The starting design was a nanobody modelled against CyaY, an iron donor protein from Pseudomonadota. It lay across the target's beta strands and reached the neighbouring loops and helices.

Target sequence: MSENNFDLIAENAIQAIMDKMENAEGAEDMELDLINGVLQAGFEDGSKIIINKQSPARQIWLASPLGPAHFSFDAESQSWRDDRSGEVLERVLERAMSQKLGTTIRLD

Starting nanobody: QVQLVESGGGLVQAGGSLRLSCAASGFTVGDYIMYWYRQAPGKEREWVAAILFGGDITEYADSVKGRFTISRDNAKNTVYLQMNSLKPEDTAVYYCYVDLGRDYWGQGTQVTVSA

Structure prediction before any mutation:
């Protein structure tokens, strides 16, 4: 991935993730903000899900009550994959949101 | 003008402690995610710790978890790294980092841990 290409691809991915979260059925009690490139989802109990790019690692980082996850772009599958588990970012995010909201969340 | 200045490095015996400081200017540290990185001789630069804005969420690399603590003082616009139970493998130049739309790095501070 080229030097400037990562930043553009990651920023576009985070915007797409925000759009999916905004439109997710059952997520009405979640507050979403994208400020200074950092996507924040806030919940009633004060917990947060935070998504940001990490340019030195060429990754998207997710912080949630489920713990941190670091995702690298996989060109073959065209998806962001957890560098430990290989799990797709959207699936991890669905699990974190579902836990906080008490219902099954889909980001498709 | 954005600037990050690290200090507090030095020579310490294994098992000892050091506290690093990263004084920031040109932006407010409390509004951004602040990071510590390190680079040992002949190795790639590696992430050490992060403190998210708001200050109540901190993250650590596995190699330092339980030994290092990141914190900040918003009044001084400064981020800290408290390093306890230091090991020779912690020997590195330590850098403060922030993403403000582009990468900003400090010049680094040397930490050397003797056996």
């Amino acid at each position: 991935m080229s030097e400037n290409n990562f930043d553009l691809i990651a920023e576009n991915a985070i915007q797409a993730i925000m759009d999916k979260m905004e439109n997710a059925e059952g997520a009405e009690d979640m507050e979403l903000d994208l400020i200074n490139g950092v996507l924040q989802a806030g919940f009633e109990d004060g917990s947060k899900i935070i998504i940001n790019k990490q340019s030195p690692a060429r990754q998207i980082w997710l912080a949630s009550p489920l713990g941190p996850a670091h995702f690298s772009f996989d060109a073959e599958s065209q998806s962001w994959r957890d560098d430990r588990s290989g799990e797709v970012l959207e699936r991890v995010l669905e699990r974190a949101m579902s836990q906080k909201l008490g219902t099954t969340i889909r980001l498709d | 003008q954005v600037q990050l200045v690290e200090s507090g490095g030095g020579l310490v015996q294994a098992g000892g402690s050091l506290r690093l400081s990263c004084a920031a200017s040109g932006f407010t540290v409390g509004d951004y995610i602040m990071y510590w990185y390190r680079q040992a001789p002949g190795k790639e630069r590696e992430w050490v710790a992060a403190i998210l804005f708001g200050g109540d969420i901190t993250e650590y690399a596995d190699s330092v978890k339980g030994r290092f603590t990141i914190s900040r003082d918003n009044a001084k616009n400064t981020v800290y790294l408290q390093m306890n139970s230091l090991k020779p493998e912690d020997t590195a130049v330590y850098y403060c980092y922030v993403d403000l739309g582009r990468d900003y790095w400090g010049q680094g501070t040397q930490v050397t841990v003797s056996a």

Residues are numbered sequentially along each chain, not by an antibody scheme. All structures and changes in binding described here were computed, and none was measured.

From CDR1, Tyr32 rested on the target's Asn36, Ile33 on its Val38 and Asn52, and Tyr35 on its Gln54 and Trp61, with a hydrogen bond to Asn52. In CDR2, Leu52 met CyaY's Ile50, and Phe53 its Val38 and Gln40. The nanobody's Tyr37, Tyr97 and Trp105 gathered around the target's Pro56, while its Asp99 and Asp62 formed salt bridges with CyaY's Lys53 and Arg84. This design was the first running best, and each variant was built on the running best of the moment.

The I33N and F53W variant's predicted grip on the target was far looser than before. Ile33 and Phe53 had both leaned on CyaY's Val38, so a polar side chain at one position and a bulkier ring at the other may have spoiled that greasy contact. The variant had no reliable pose in which to check.

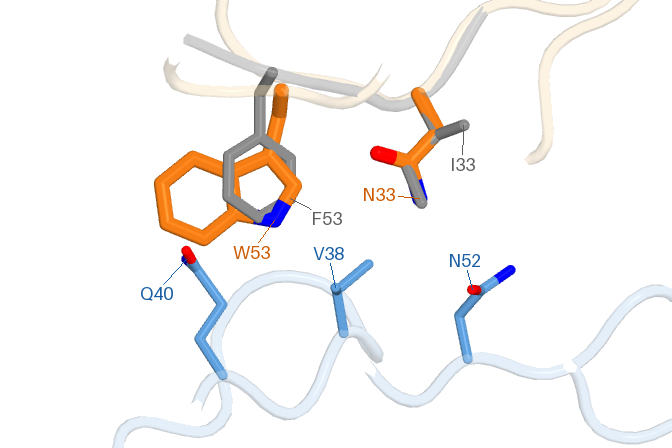
I33N and F53W laid onto the earlier pose near the target's Val38, Gln40 and Asn52, with old side chains gray, new ones orange and target residues blue. Here and below, any dashes link polar atoms that lie close in one sampled model; only those that persist from model to model count as bonds in the text.

D31H and D103R were tried next, and modelled binding dropped sharply. Asp31 in CDR1 had only grazed the target's Asn36, and Asp103 in CDR3 its Ser55 and Pro56. No trustworthy pose emerged, and such light contacts did not explain the loss.

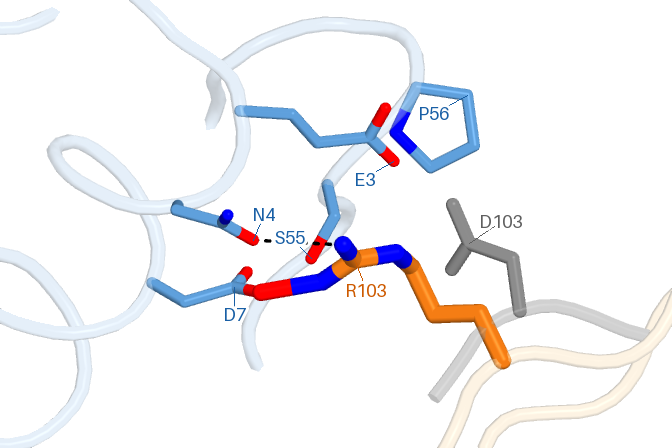
D103R near the target's Glu3, Asp7, Ser55 and Pro56.

There was reason to expect that Y32Q with D99E made binding neither stronger nor weaker. Gln32 largely let go of CyaY's Asn36. The longer Glu99 kept the salt bridge to the target's Lys53 and hydrogen-bonded to its Ser55, but also approached its negatively charged Asp7. Gains and losses may have cancelled, and the running best stood.

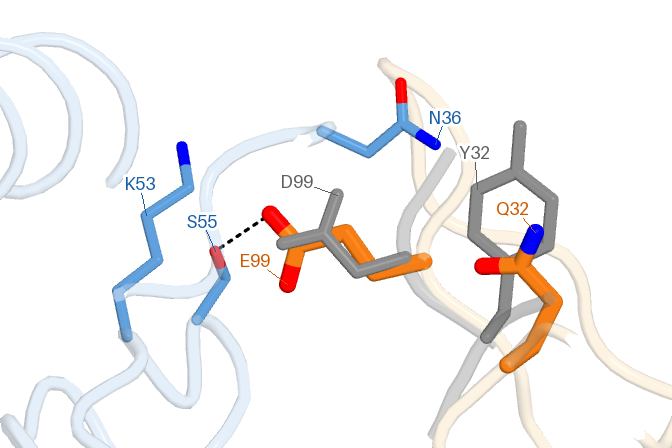
Y32Q and D99E with the target's Asn36, Lys53 and Ser55.

In the I33F and G101T variant, predicted recognition of the target was better. The pose shifted, and Phe33 lay on CyaY's Ile50, Asn52 and Ala63, a mostly nonpolar patch suited to a flat ring. In CDR3, Thr101 rested against the target's Asn36, where glycine had made no lasting contact.

Tyr32 also gained a hydrogen bond to that asparagine and Leu52 settled on the target's Ala63, though Tyr35 lost its bond to Asn52 and Phe53 left Val38. Both substitutions were carried forward in the new running best, and their separate contributions were unknown.

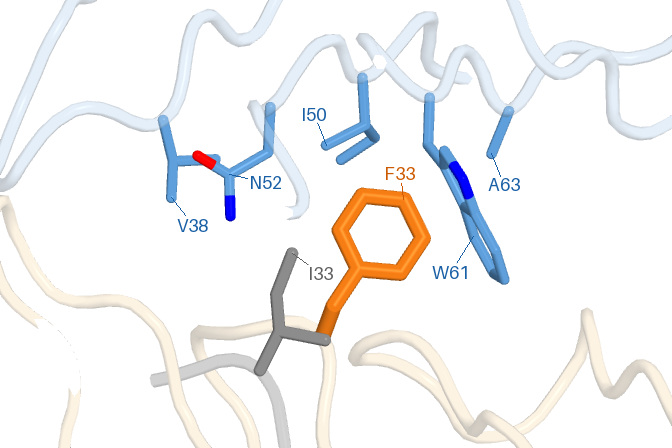
I33F among the target's Val38, Ile50, Asn52, Trp61 and Ala63.

In the L52Y and F53W variant, the computed interaction was greatly weakened. Tyr52 sat on the target's Ile50 instead of its Ala63. Phe53 had covered both Lys48 and Ile50 of CyaY, but Trp53 kept only the lysine. Enlarging both neighbours may have crowded CDR2.

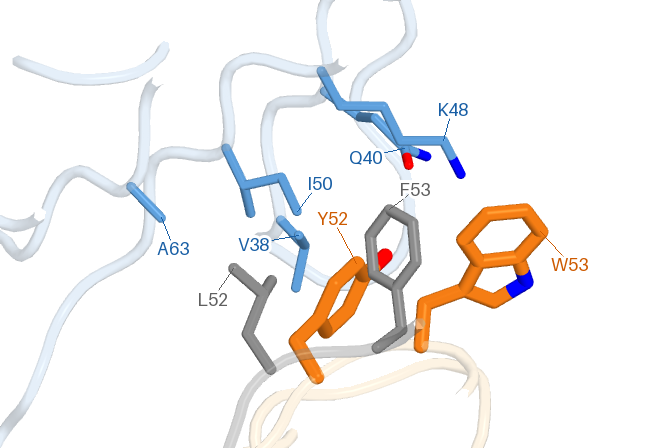
L52Y and F53W beside the target's Lys48, Ile50 and Ala63.

For predicted binding, A50V with Y97F was highly detrimental, and left no convincing pose. Ala50 in CDR2 had sat against CyaY's Trp61, perhaps with little room for a branched side chain. Tyr97 in CDR3, which had rested on the target's Pro56, lost its hydroxyl. Either change could have been responsible.

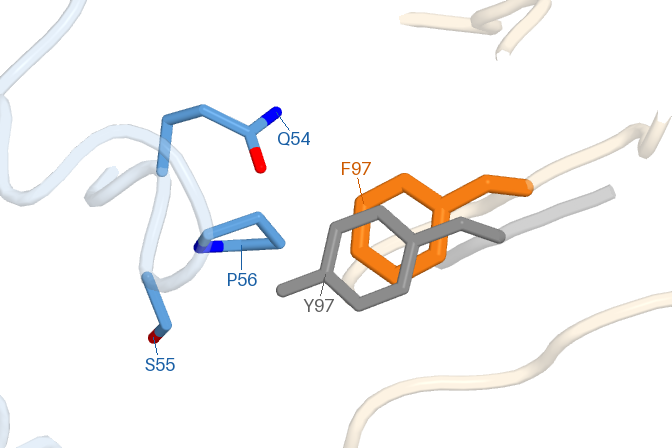
Y97F near the target's Gln54, Ser55 and Pro56.

The Y32R and L52F variant's modelled grip was much looser. Tyr32 had hydrogen-bonded to the target's Asn36 and touched its Val38, and Leu52 had met its Ala63. A flexible charge and a larger ring may have fitted those spots poorly, though the new pose was too uncertain to tell.

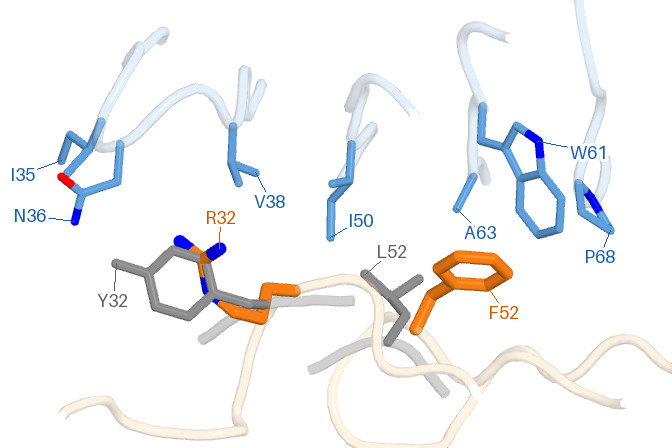
Y32R and L52F near the target's Asn36, Val38, Ile50 and Ala63.

With Y35Q and E59P, binding fell steeply in the model, and the nanobody found no dependable placement. Tyr35 had lain against CyaY's Gln54 and Trp61, while Glu59 in CDR2 had touched its Pro68 and hydrogen-bonded to its His70. Proline could not supply that side-chain bond, and polar glutamine was plausibly a poor partner for the tryptophan.

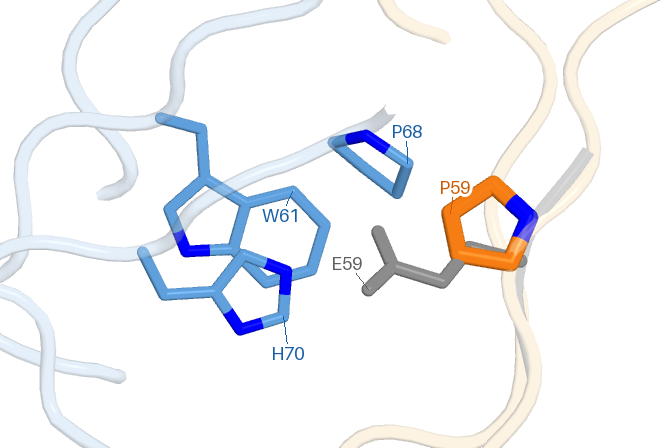
E59P laid onto the earlier pose beside the target's Trp61, Pro68 and His70.

L52I with T101I was expected to make binding weaker. Ile52 traded the target's Ala63 for its Ile50. Ile101 stayed on CyaY's Asn36 and made a backbone hydrogen bond to its Lys53. Losing threonine's hydroxyl beside a polar loop may have mattered, but the contacts showed no clear cause.

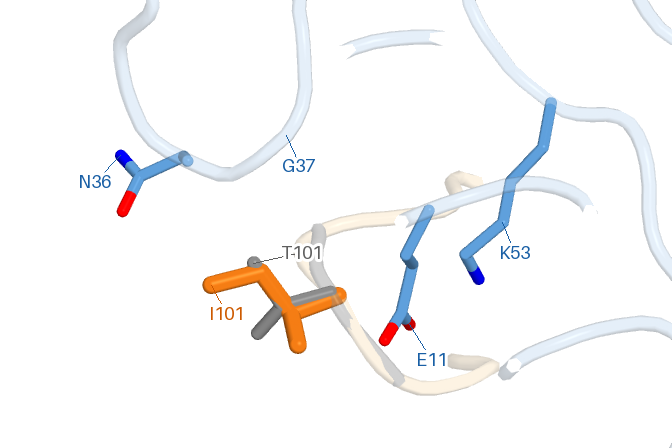
T101I with the target's Glu11, Asn36, Gly37 and Lys53.

In the Y97P and D103E variant, computed recognition was far poorer, with no credible pose. Proline removed the ring that had lain on the target's Pro56, and may have distorted the base of CDR3. Asp103 had only brushed CyaY's Ser55, so the effect of lengthening it was hard to judge.

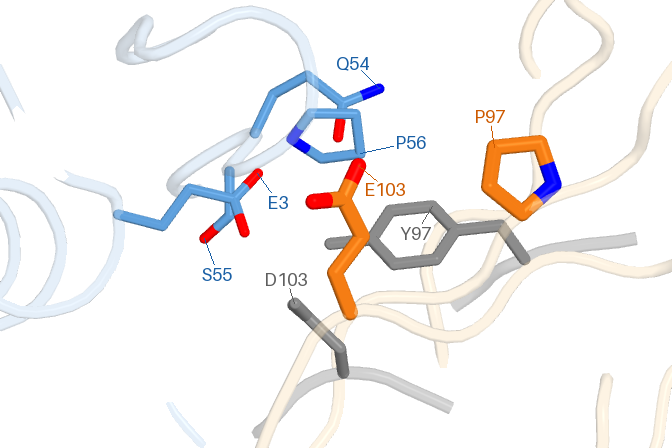
Y97P and D103E near the target's Glu3, Gln54, Ser55 and Pro56.

In the Y97F and T101I variant, the predicted interaction was severely weakened. Yet Phe97 still met the target's Pro56, and Ile101 its Asn36. Each substitution removed a hydroxyl, which hinted that polarity was useful here, although the contacts did not account for the drop.

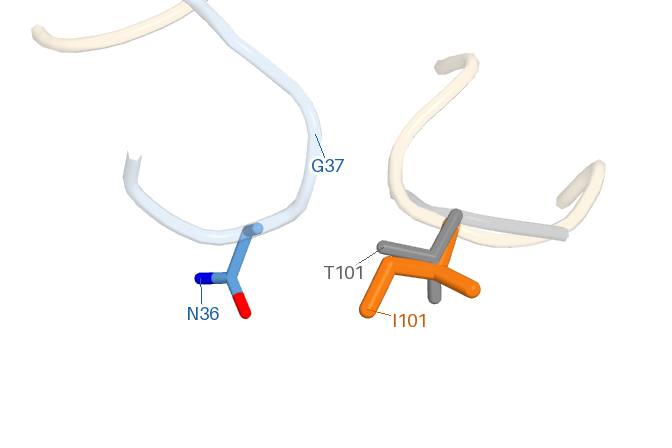
T101I beside the target's Asn36 and Gly37.

For modelled binding, F53Y with L100I was detrimental. Tyr53 kept the contacts with CyaY's Lys48 and Ile50, and Ile100 in CDR3 pressed on its Asn36, which leucine had only skimmed. The decline had no evident source in these contacts.

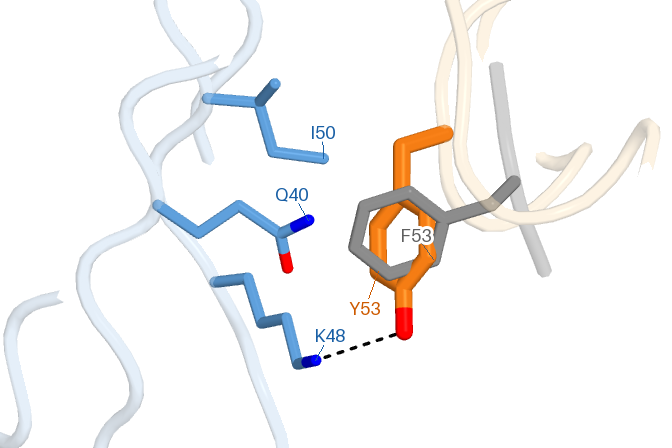
F53Y against the target's Gln40, Lys48 and Ile50.

The I57V and D103H variant's grip was predicted to be looser. His103 formed hydrogen bonds to the target's Glu3, Asp7 and Ser55. However, the shorter Val57 in CDR2 gave up isoleucine's faint touch on CyaY's Ala63 and Ser64, and Thr101 came away from its Asn36. New bonds at the exposed rim, where water competes, perhaps could not repay the lost packing.

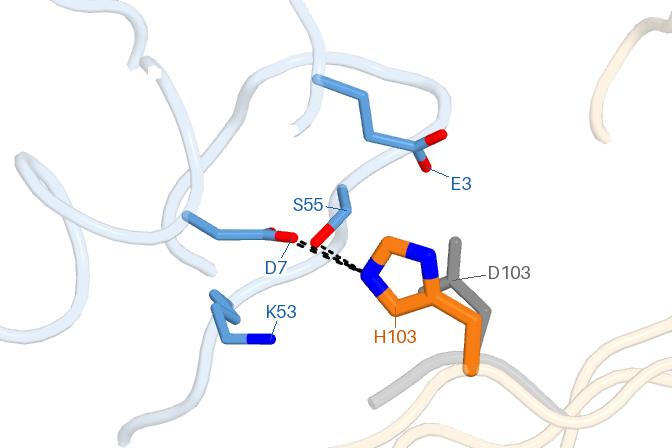
D103H with the target's Glu3, Asp7, Lys53 and Ser55.

When Y35I and L100V were tried, computed binding dropped. Ile35 kept tyrosine's contacts with the target's Gln54 and Trp61, but Val100 no longer reached its Asn36. Asp62 regained its salt bridge to CyaY's Arg84, while Phe33 and Leu52 both left its Ala63 and Tyr37 lost a hydrogen bond to its Gln54. The cost may have lain in this wider loosening.

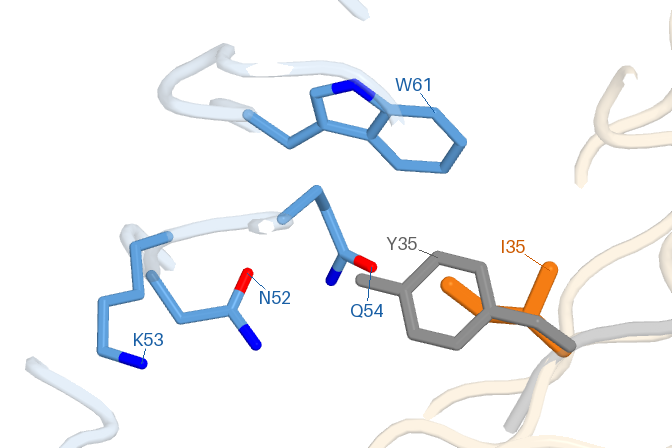
Y35I near the target's Asn52, Gln54 and Trp61.

There was reason to expect much weaker binding from F53W with T101G. Trp53 again held the target's Lys48 but not its Ile50, and Gly101 replaced side-chain packing on its Asn36 with a hydrogen bond between backbones. Phe33 also lost CyaY's Ile50, and Asp99 a bond to its Ser55. Uncovering that isoleucine was a plausible part of the penalty.

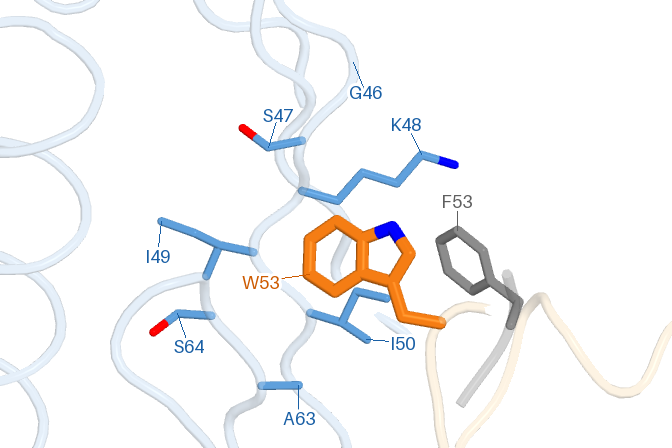
F53W near the target's Lys48, Ile50 and Ala63.

In the Y35P and I57W variant, modelled recognition was better. Pro35 kept contact with CyaY's Trp61 while releasing its Gln54. Trp57 spread over the target's Ala63 and Pro68, nonpolar surface suited to a broad ring, where isoleucine had hardly made contact.

Phe33 now reached CyaY's Leu62, and Thr101 hydrogen-bonded to the backbone of its Asn36 and Gly37, though Tyr32 left Asn36 and Leu52 left Ala63. A smaller residue at 35 and a larger one at 57 may together have let the nanobody seat more snugly. Both were kept, and this became the running best.

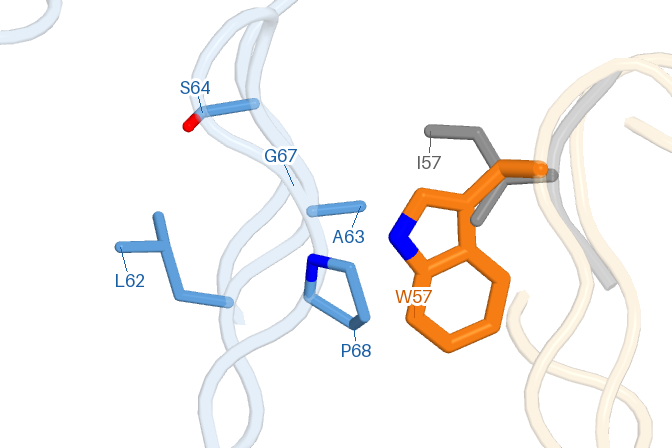
I57W with the target's Leu62, Ala63, Ser64, Gly67 and Pro68.

In the F33H and F53W variant, the interaction was predicted to be greatly weakened. His33 kept the target's Ile50 and hydrogen-bonded to its Asn52, but lost phenylalanine's contacts with its Trp61, Leu62 and Ala63. Leu52 slipped off CyaY's Ile50, and Trp57 off its Ala63. A polar ring probably suited this patch poorly. Trp53 held both of Phe53's partners this time, so lost contact with Ile50 could not explain every setback involving F53W.

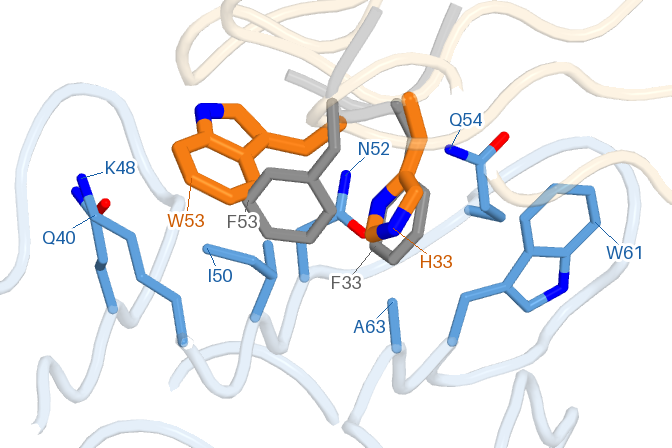
F33H and F53W among the target's Lys48, Ile50, Asn52, Trp61 and Ala63.

For computed binding, L52I with L100Q was neutral. Ile52 kept the target's Ile50 and added its Ala63, Gln100 rested on its Asn36 as leucine had, and Trp57 picked up its Pro65. Both positions seemed tolerant in this setting, and the running best was unchanged.

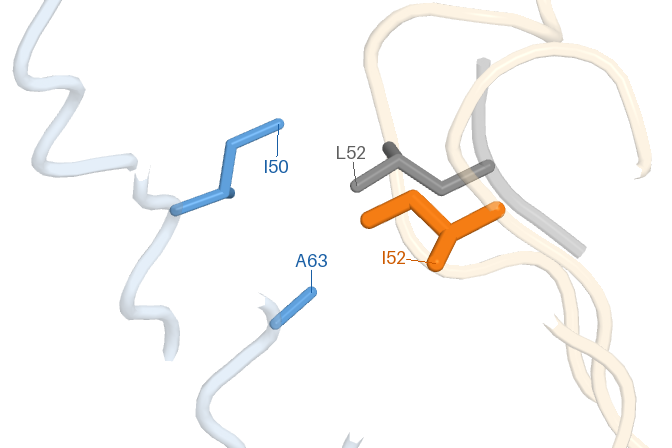
L52I beside the target's Ile50 and Ala63.

The best design overall carried I33F, Y35P, I57W and G101T. It was predicted to bind far better than the start, with moderate confidence in the modelled interface.

Final nanobody: QVQLVESGGGLVQAGGSLRLSCAASGFTVGDYFMPWYRQAPGKEREWVAAILFGGDWTEYADSVKGRFTISRDNAKNTVYLQMNSLKPEDTAVYYCYVDLTRDYWGQGTQVTVSA

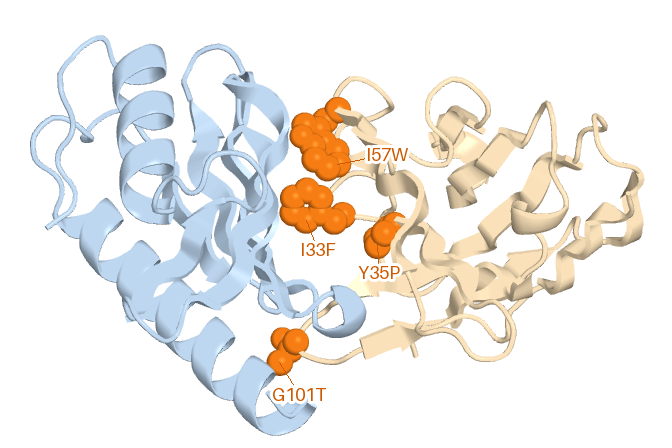
The whole final complex, with the target pale blue, the nanobody pale orange and side chains that differ from the start as orange spheres.

The predictions favored nonpolar cover over CyaY's Ile50, Trp61, Ala63 and Pro68. On the nanobody, that meant phenylalanine at 33 and 53, tryptophan at 57, an aliphatic residue at 52, and compact Pro35 and Ala50 beside Trp47. Around this core, they favored Thr101 bonding to the target's Asn36 and Gly37, and Tyr97 with Tyr37 and Trp105 on its Pro56. The best design also kept acidic side chains at 59, 62 and 99, facing CyaY's His70, Arg84 and Lys53.

They disfavored variants with a polar residue at 33, an aromatic ring at 52, tryptophan at 53, or a replacement for Tyr97 or Thr101. Because substitutions always came in pairs, these are recurring patterns and not isolated effects. On the whole, the predictions favored filling the nonpolar face of the sheet over adding hydrogen bonds at its rim.